# Designing a nanobody against a Lacal_2735 family protein

The target was a Lacal_2735 family protein from Flavobacteriaceae: MFKFLRSESKKTPLAHLDELFKQTISKLPVNEQIAYCQRLIESSKYQLTQQCPKKDSSYLKGLILAADDEIQKLSSITTD

The starting nanobody, numbered sequentially along its chain, was: QVQLVESGGGLVQAGGSLRLSCAASRYSLSLVNTAWFRRAPGKEREFVAAIRKNGDSTYYADSVKGRFTISRDHAKNTVSLQMNSLRPEDTAVYYCAIAPPLLPVVNEETYLYWGQGTRVTVSA

Here is the predicted structure of the unmutated complex.
């Protein structure tokens, strides 16, 4: 029986997908990191409404998920 | 904070040349796509030229092809727009912008950070 036991959710961190975030944005104040992630999501969603190859679409969806996850992490810091 | 600063704008007669420069503080322009957009009085902002992260992929609006050249200087951390054979219709505020490297270059919605703009006036 082939196992599908790996149902573990594994989120790719934004820093692994976005070199600008990794090298620069992640070192800025939290509010600026959140603003960056919001713009990245908006830009990526806009591009998904355009004609794009399937591999680019998969990458854009990954960016949105990672950036959204980053916003959630960062927002919990600012509410403390 | 991430900042882009444009320079090199001014008044020039038709047929003349100007060179715009875009400098970034606190990060390397080698990590991003960089583009120039412009807004003429009473018009929407429009794409002018872009250079991808790798530097050898450049893009131009049809209205500027053959007259404008975008280039990057890694040592100075700048992107420049050489504007030759200027026409009165090139009069606009020119903006530098950056985007993540895998995104399309012509749509202003892909660009995450923008400079304040530099004014170019081309007199007849």
């Amino acid at each position: 029986m082939f196992k599908f036991l790996r149902s573990e959710s594994k989120k790719t961190p934004l820093a692994h997908l976005d070199e600008l975030f990794k090298q620069t944005i992640s070192k800025l104040p939290v509010n600026e990191q959140i603003a960056y992630c919001q713009r990245l999501i908006e830009s990526s969603k806009y591009q998904l409404t355009q004609q794009c190859p399937k591999k680019d679409s998969s990458y854009l969806k990954g960016l949105i998920l990672a950036a959204d996850d980053e916003i959630q992490k960062l927002s919990s810091i600012t509410t403390d | 904070q991430v900042q882009l600063v444009e320079s090199g704008g001014g008044l020039v007669q038709a047929g003349g040349s100007l060179r715009l420069s875009c400098a970034a503080s606190r990060y390397s322009l080698s990590l991003v796509n960089t583009a120039w957009f412009r807004r003429a009085p009473g018009k929407e902002r429009e794409f002018v030229a872009a250079i991808r992260k790798n530097g050898d992929s450049t893009y131009y609006a049809d209205s500027v092809k053959g007259r404008f050249t975008i280039s990057r200087d890694h040592a100075k951390n700048t992107v420049s727009l050489q504007m030759n054979s200027l026409r009165p219709e090139d009069t606009a505020v020119y903006y530098c912008a950056i985007a993540p490297p895998l995104l399309p270059v012509v749509n202003e919605e892909t660009y995450l950070y923008w400079g304040q703009g530099t004014r170019v006036t081309v007199s007849a």

Every structure here was modelled, and every verdict on binding was a prediction from the modelled interface, not a measurement.

Mutant 1. T110Y, in the binder's CDR3 loop, was predicted to weaken binding. It replaced a small, branched threonine with a large aromatic ring. Neither the starting design nor the mutant could be placed reliably on the target, so no contact explained the result. The starting design remained the template, the best design so far and the base for further mutations.

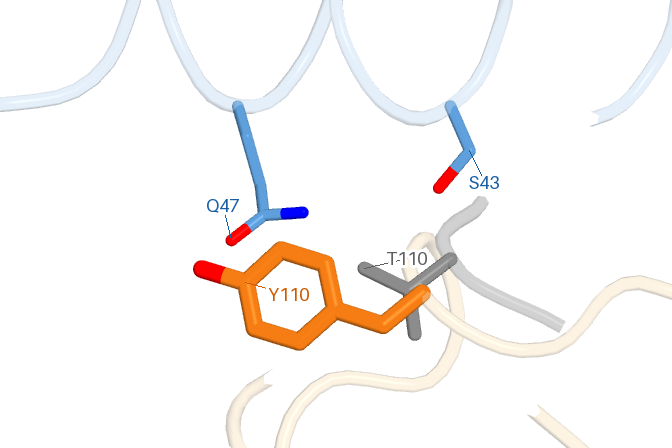
T110Y is shown near target Ser43 and Gln47, with the old side chain in gray, the new one in orange and the target's residues in blue. Here and below, any dashes link polar atoms that lie close in one sampled model; a bond that most other predictions lack is treated as absent in the text.

Mutant 2. With T110D, computed binding went down. Aspartate stayed close to threonine in size but brought a negative charge. The binding mode was still uncertain, although extra bulk alone could hardly account for both losses at this position.

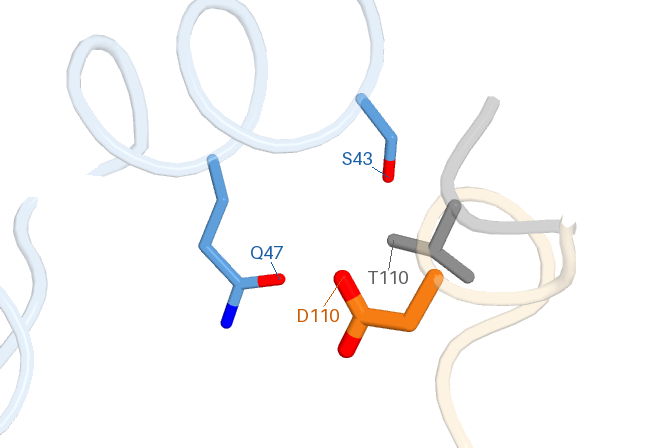
T110D is shown with target Ser43 and Gln47.

Mutant 3. L103V/L112H/Y113R was predicted to be damaging. Within CDR3, it shortened one leucine, made another polar and exchanged an aromatic ring for a positive charge. There was no dependable pose to interpret, and the effects of the three mutations could not be separated.

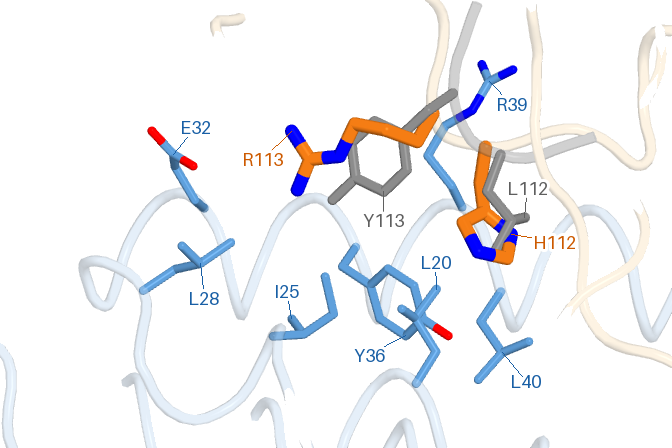
L112H and Y113R are shown with target Leu20, Ile25, Leu28, Glu32, Tyr36, Arg39 and Leu40.

Mutant 4. For G55D/N107Y/T110D, predicted affinity was lower than the template's. The binder acquired an acid in CDR2, and a ring and another acid in CDR3. T110D had been unfavorable alone and may have contributed, but the model offered no trustworthy contacts to check.

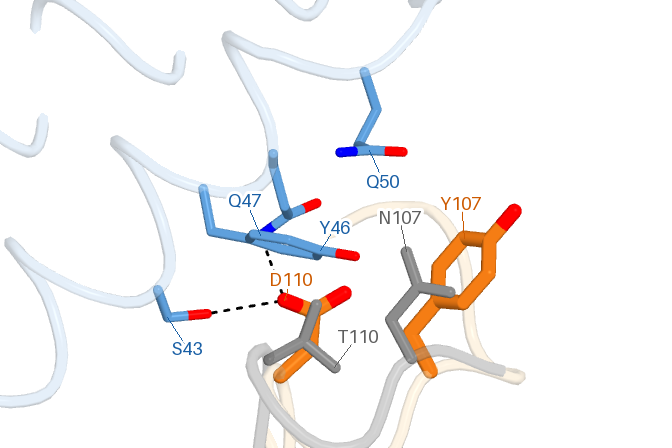
T110D and N107Y are shown with target Ser43, Tyr46, Gln47 and Gln50.

Mutant 5. L31I/L103T was predicted to be tolerated, with binding about unchanged. It moved the branch point of a hydrophobic side chain in CDR1 and put a smaller, more polar residue in CDR3. The binder's placement remained unresolved, and the starting design was kept.

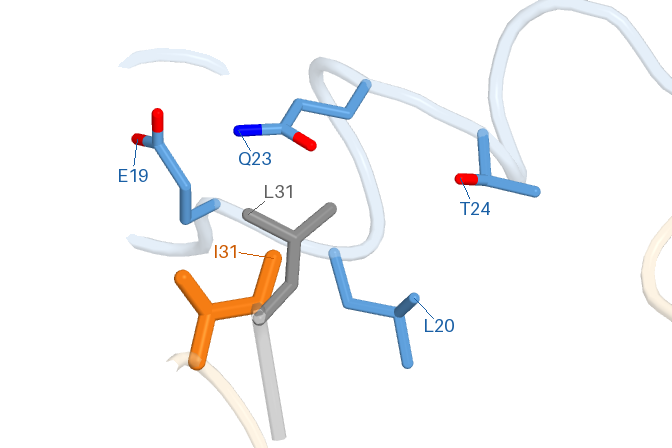
L31I is shown with target Glu19, Leu20, Gln23 and Thr24.

Mutant 6. Y111M was predicted to strengthen binding greatly, and this mutant became the template. With a flexible methionine in place of a rigid ring in CDR3, the nanobody took up a well-defined pose. The loop lay against a target helix running through Tyr36, Arg39, Leu40, Ser43, Tyr46 and Gln47, and also reached target Asp56, Tyr59 and Leu60. Yet the binder's Met111 made no consistent contact of its own. The benefit was presumably indirect, perhaps because the tyrosine had hindered a loop shape that let its neighbors engage.

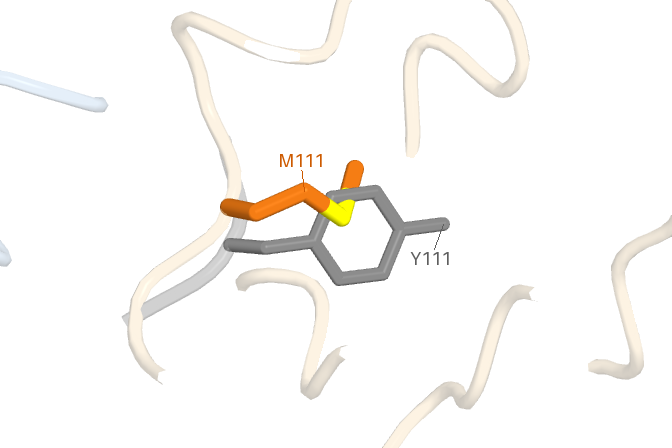
Y111M is shown with no target residue close enough to be drawn.

Mutant 7. Y113R lowered predicted affinity relative to the new template. The binder's Tyr113 had rested against target Tyr36 and Arg39 and hydrogen-bonded to the latter, whereas Arg113 found no lasting partner. The pose shifted: binder Glu109 and Met111 gained backbone hydrogen bonds to target Arg39, but binder Pro101 left target Tyr59, and binder Leu102 lost its hold on target Gln47 and Asp56. A ring probably suited this site because it could lie against the target's arginine, which would tend to repel another positive charge.

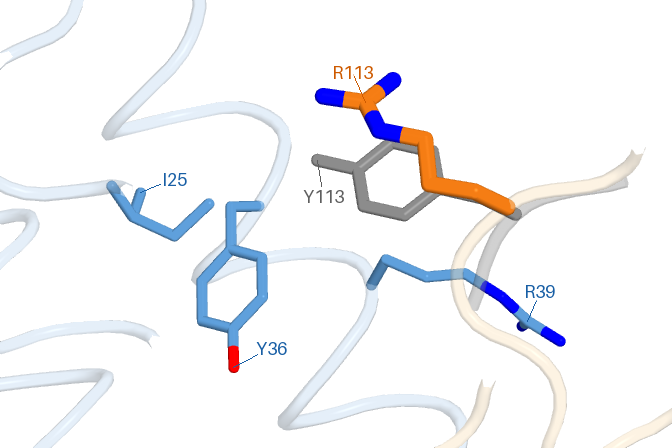
Y113R is shown with target Ile25, Tyr36 and Arg39.

Mutant 8. Computed binding fell sharply with T110N. In the template, Thr110 had packed against target Tyr46 and Gln47 and formed a backbone hydrogen bond to target Ser43. Asparagine kept that bond and added hydrogen bonds to Ser43 and Gln47, but the packing disappeared, as did the backbone bond from binder Leu102 to target Gln47. The new polar contacts apparently could not make up for the close fit of threonine's compact, branched side chain.

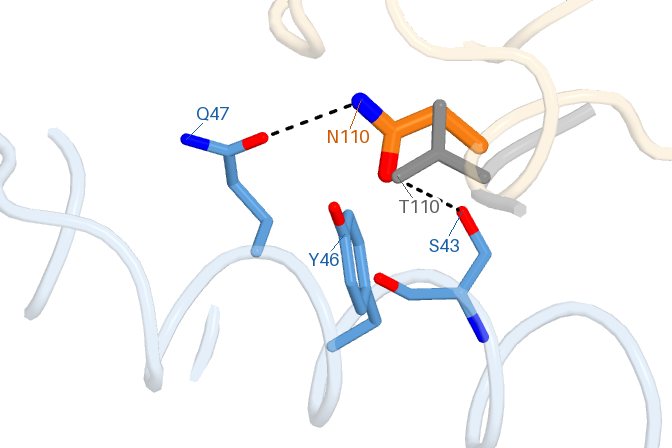
T110N is shown with target Ser43, Tyr46 and Gln47.

Mutant 9. T110L was predicted to be severely damaging. Where threonine had sat against target Ser43, Tyr46 and Gln47, leucine left the binder without a reliable pose. Aromatic, acidic, amide and aliphatic replacements had now all fared worse, suggesting that the site depended on threonine's particular size and shape more than on general polarity or hydrophobicity.

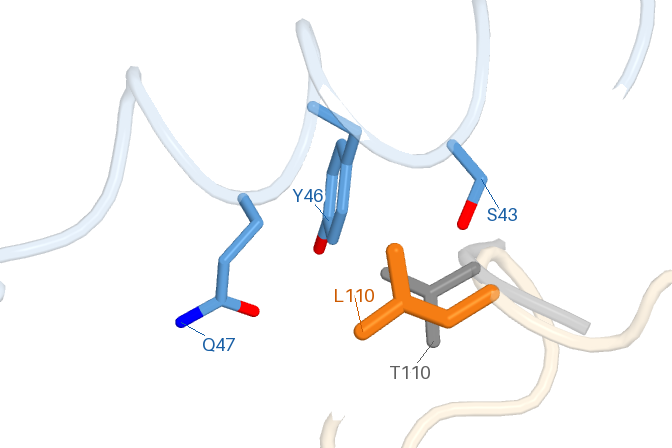
L110 of the T110L mutant is shown with target Ser43, Tyr46 and Gln47.

Mutant 10. With T110Q/L112S/Y113E, predicted affinity was far lower. Besides replacing the binder's Thr110, it removed its Leu112, which had lain against target Tyr36, Arg39 and Leu40, and the adjacent Tyr113 ring. No clear binding mode survived. Exchanging these packing residues for polar ones plausibly stripped away much of the loop's grip, though no single mutation could be blamed.

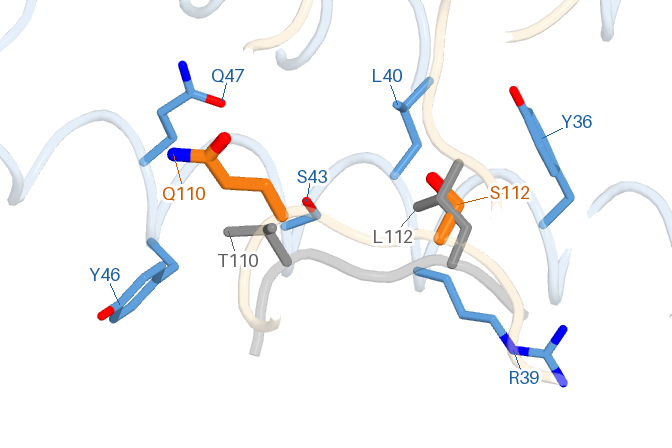
T110Q and L112S are shown with target Tyr36, Arg39, Leu40, Ser43, Tyr46 and Gln47.

Mutant 11. L31I/G55D/L102N was predicted to weaken binding. In CDR1, Ile31 reached target Glu19 and Leu20 as well as Gln23, which leucine had already touched, while Asp55 in CDR2 made no stable contact. The binder's Leu102 had nestled against target Asp56, Tyr59 and Leu60, with a backbone hydrogen bond to Gln47; asparagine retained only the Tyr59 contact. That loss was the likeliest cause, despite new packing by binder Pro100 and Leu103, but this mutant did not isolate it.

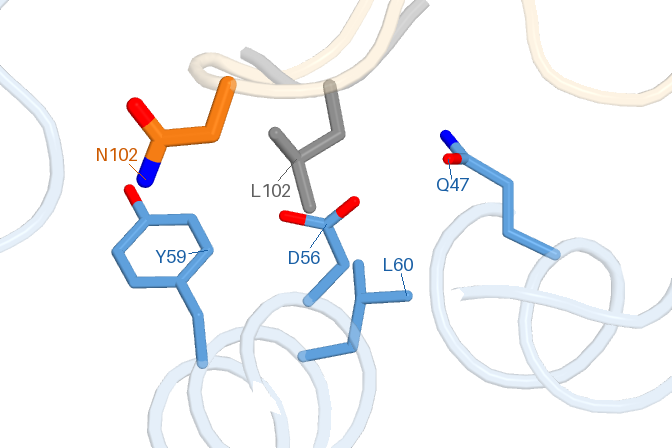
L102N is shown with target Gln47, Asp56, Tyr59 and Leu60.

Mutant 12. Computed binding went down with L102V/N107R/L112Y. The binder's shorter Val102 still met target Asp56 and Tyr59 but lost Leu60 and the backbone bond to Gln47. Its Arg107 kept the packing against target Tyr46 and added a hydrogen bond there, while its Tyr112 traded target Arg39 for Ser43. Binder Glu109 and Met111 also gained backbone bonds to target Arg39. Poorer packing may again have outweighed extra hydrogen bonds, although the mutations were tested only together.

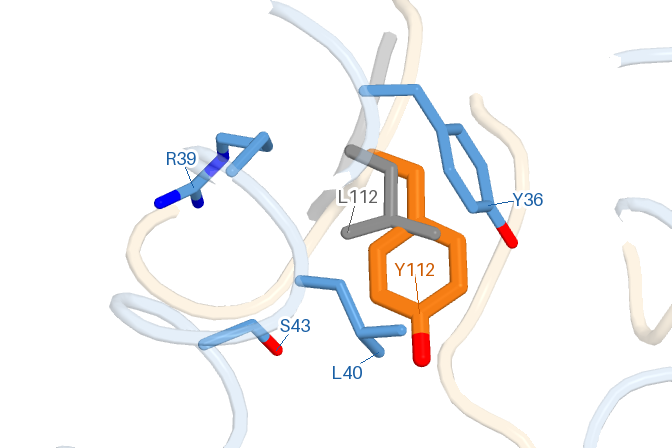
L112Y is shown with target Tyr36, Arg39, Leu40 and Ser43.

Mutant 13. R26K left predicted affinity about the same, and the template was retained. This CDR1 arginine had only grazed target Thr24 and Leu28, and lysine kept the charge while brushing Thr24, as suited a peripheral position. The backbone bond from binder Leu102 to target Gln47 vanished here too, suggesting that its loss alone did not explain the earlier declines.

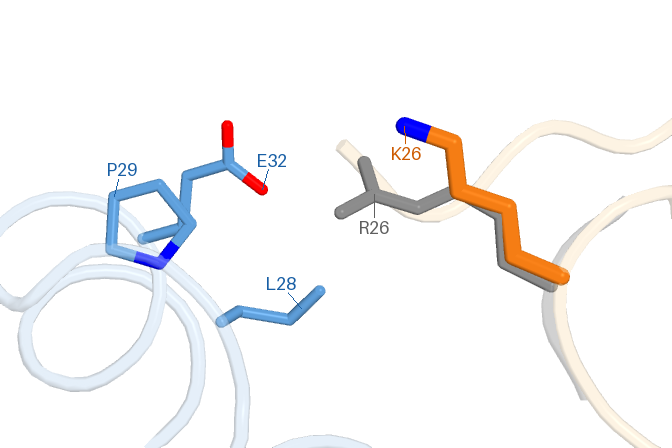
R26K is shown with target Leu28, Pro29 and Glu32.

Mutant 14. P100Y was predicted to be damaging. Pro100 in CDR3 had made only glancing contact with target Ser43 and Gln47. Tyrosine packed against and hydrogen-bonded to target Asp18 and made a backbone bond to Ser43, while binder Pro101 gained contact with target Leu63. These gains did not explain the outcome. One possibility was that proline's rigid backbone had helped hold the loop in shape.

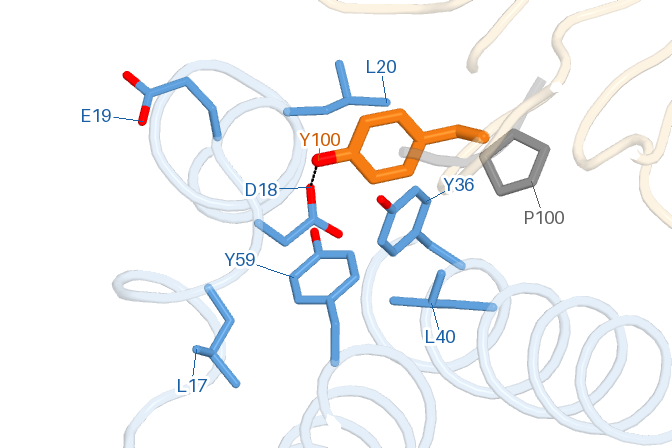
P100Y is shown with target Leu17, Asp18, Glu19, Leu20, Tyr36, Leu40 and Tyr59.

Mutant 15. With L103F/N107I, computed binding went up, and both mutations joined Y111M in the template. The binder's Asn107 had packed against target Tyr46, and isoleucine extended that contact to Gln50. Its Leu103 had lightly touched target Gln47, whereas Phe103 had no persistent contact. A hydrophobic side chain lying against the target's tyrosine offered the more visible explanation, but an indirect contribution from phenylalanine could not be excluded.

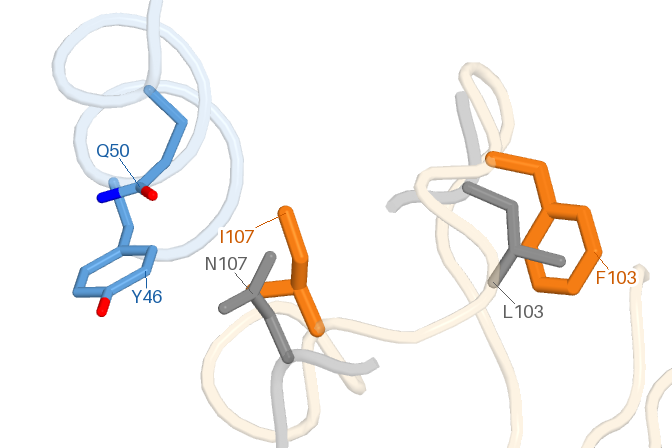
N107I and L103F are shown with target Tyr46 and Gln50.

Mutant 16. L102Y/T110D was predicted to weaken binding greatly relative to this template. It put a bulky ring where the binder's leucine had fitted against target Asp56, Tyr59 and Leu60, and a charge where its threonine had met target Tyr46 and Gln47. The mutant could no longer be placed with confidence. Disturbing both sites probably undermined the interface, although the share due to each was unknown.

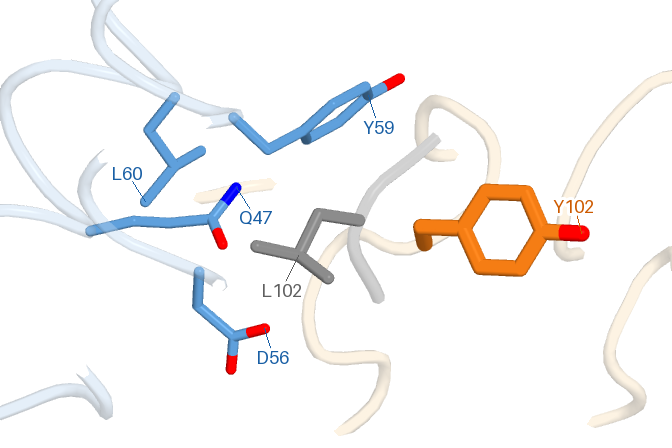
L102Y, laid onto the template's pose, is shown with target Gln47, Asp56, Tyr59 and Leu60.

Mutant 17. Predicted affinity was lower with L102G. Without a side chain, this binder position lost its packing against target Asp56, Tyr59 and Leu60, along with its backbone bond to Gln47. The nanobody shifted, and its Phe103 moved onto target Leu40, Gln47 and Leu60, perhaps partly standing in for the leucine. Meanwhile, binder Gln1, Pro101 and Ile107 lost contacts with target Glu32, Asp18 and Tyr46, respectively. This single mutation suggested that Leu102 both supplied packing and kept the rest of the binder aligned.

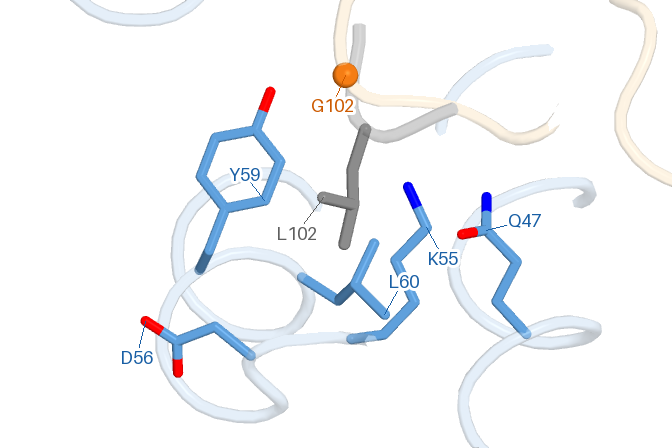
L102G is shown with target Gln47, Lys55, Asp56, Tyr59 and Leu60.

Mutant 18. L31I/P104S/E109Q was predicted to be advantageous and became the template. The binder's Ile31 again added target Glu19 and Leu20 to its contact with Gln23. Its Pro104 had packed against target Gln47, whereas serine only skimmed Gln47 and Asp56, and the neighboring binder Val105 now reached target Gln50. Binder Gln109 kept glutamate's packing against target Tyr46 without the charge. Broader packing in CDR1 and CDR3 may have helped, but L31I had also appeared in neutral and unfavorable combinations, and none of the three was tested alone.

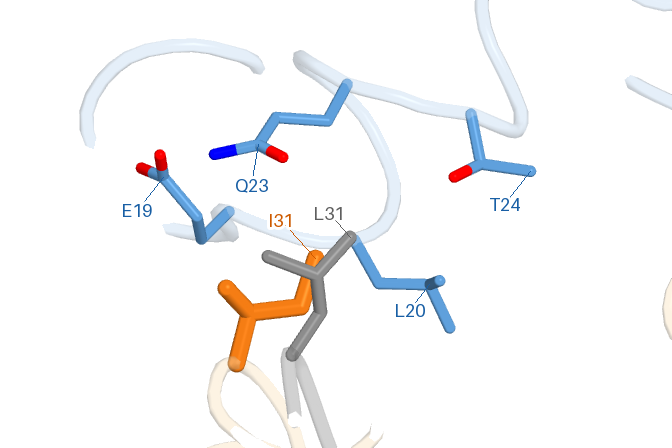
L31I is shown with target Glu19, Leu20, Gln23 and Thr24.

Mutant 18 was the best design overall, carrying L31I/L103F/P104S/N107I/E109Q/Y111M. It had a confidently modelled interface and far higher predicted affinity than the starting nanobody.

Its sequence was: QVQLVESGGGLVQAGGSLRLSCAASRYSLSIVNTAWFRRAPGKEREFVAAIRKNGDSTYYADSVKGRFTISRDHAKNTVSLQMNSLRPEDTAVYYCAIAPPLFSVVIEQTMLYWGQGTRVTVSA

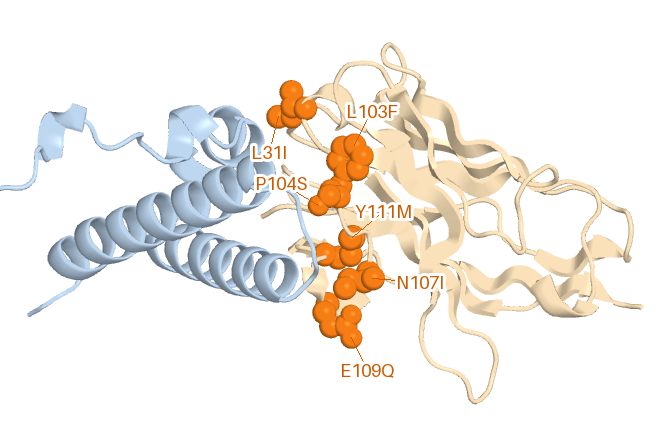
The whole final complex is shown with the target in pale blue, the binder in pale orange and the side chains that differ from the start as orange spheres.

The predictions favored a binder that packed CDR3 closely against the target's helices. The best-supported choices were leucine at binder position 102, spanning target Asp56, Tyr59 and Leu60; compact threonine at 110, against target Tyr46 and Gln47 with a backbone bond to Ser43; and tyrosine at 113, against target Tyr36 and Arg39. Methionine was strongly preferred to tyrosine at 111, apparently for an indirect reason.

Combined mutations gave more tentative support to aliphatic side chains elsewhere on the binder: Leu112 against target Tyr36, Arg39 and Leu40, Ile107 against target Tyr46 and Gln50, and Ile31 beside target Leu20. The binder's Tyr27 and Val32 also covered that leucine, and its Pro101 met target Asp18 and Tyr59, but these were never varied.

The predictions argued against removing the side chain at binder position 102, enlarging or charging Thr110, placing arginine at 113 or exchanging Pro100 for tyrosine. On this target, they generally favored keeping snug packing over trading it for additional hydrogen bonds.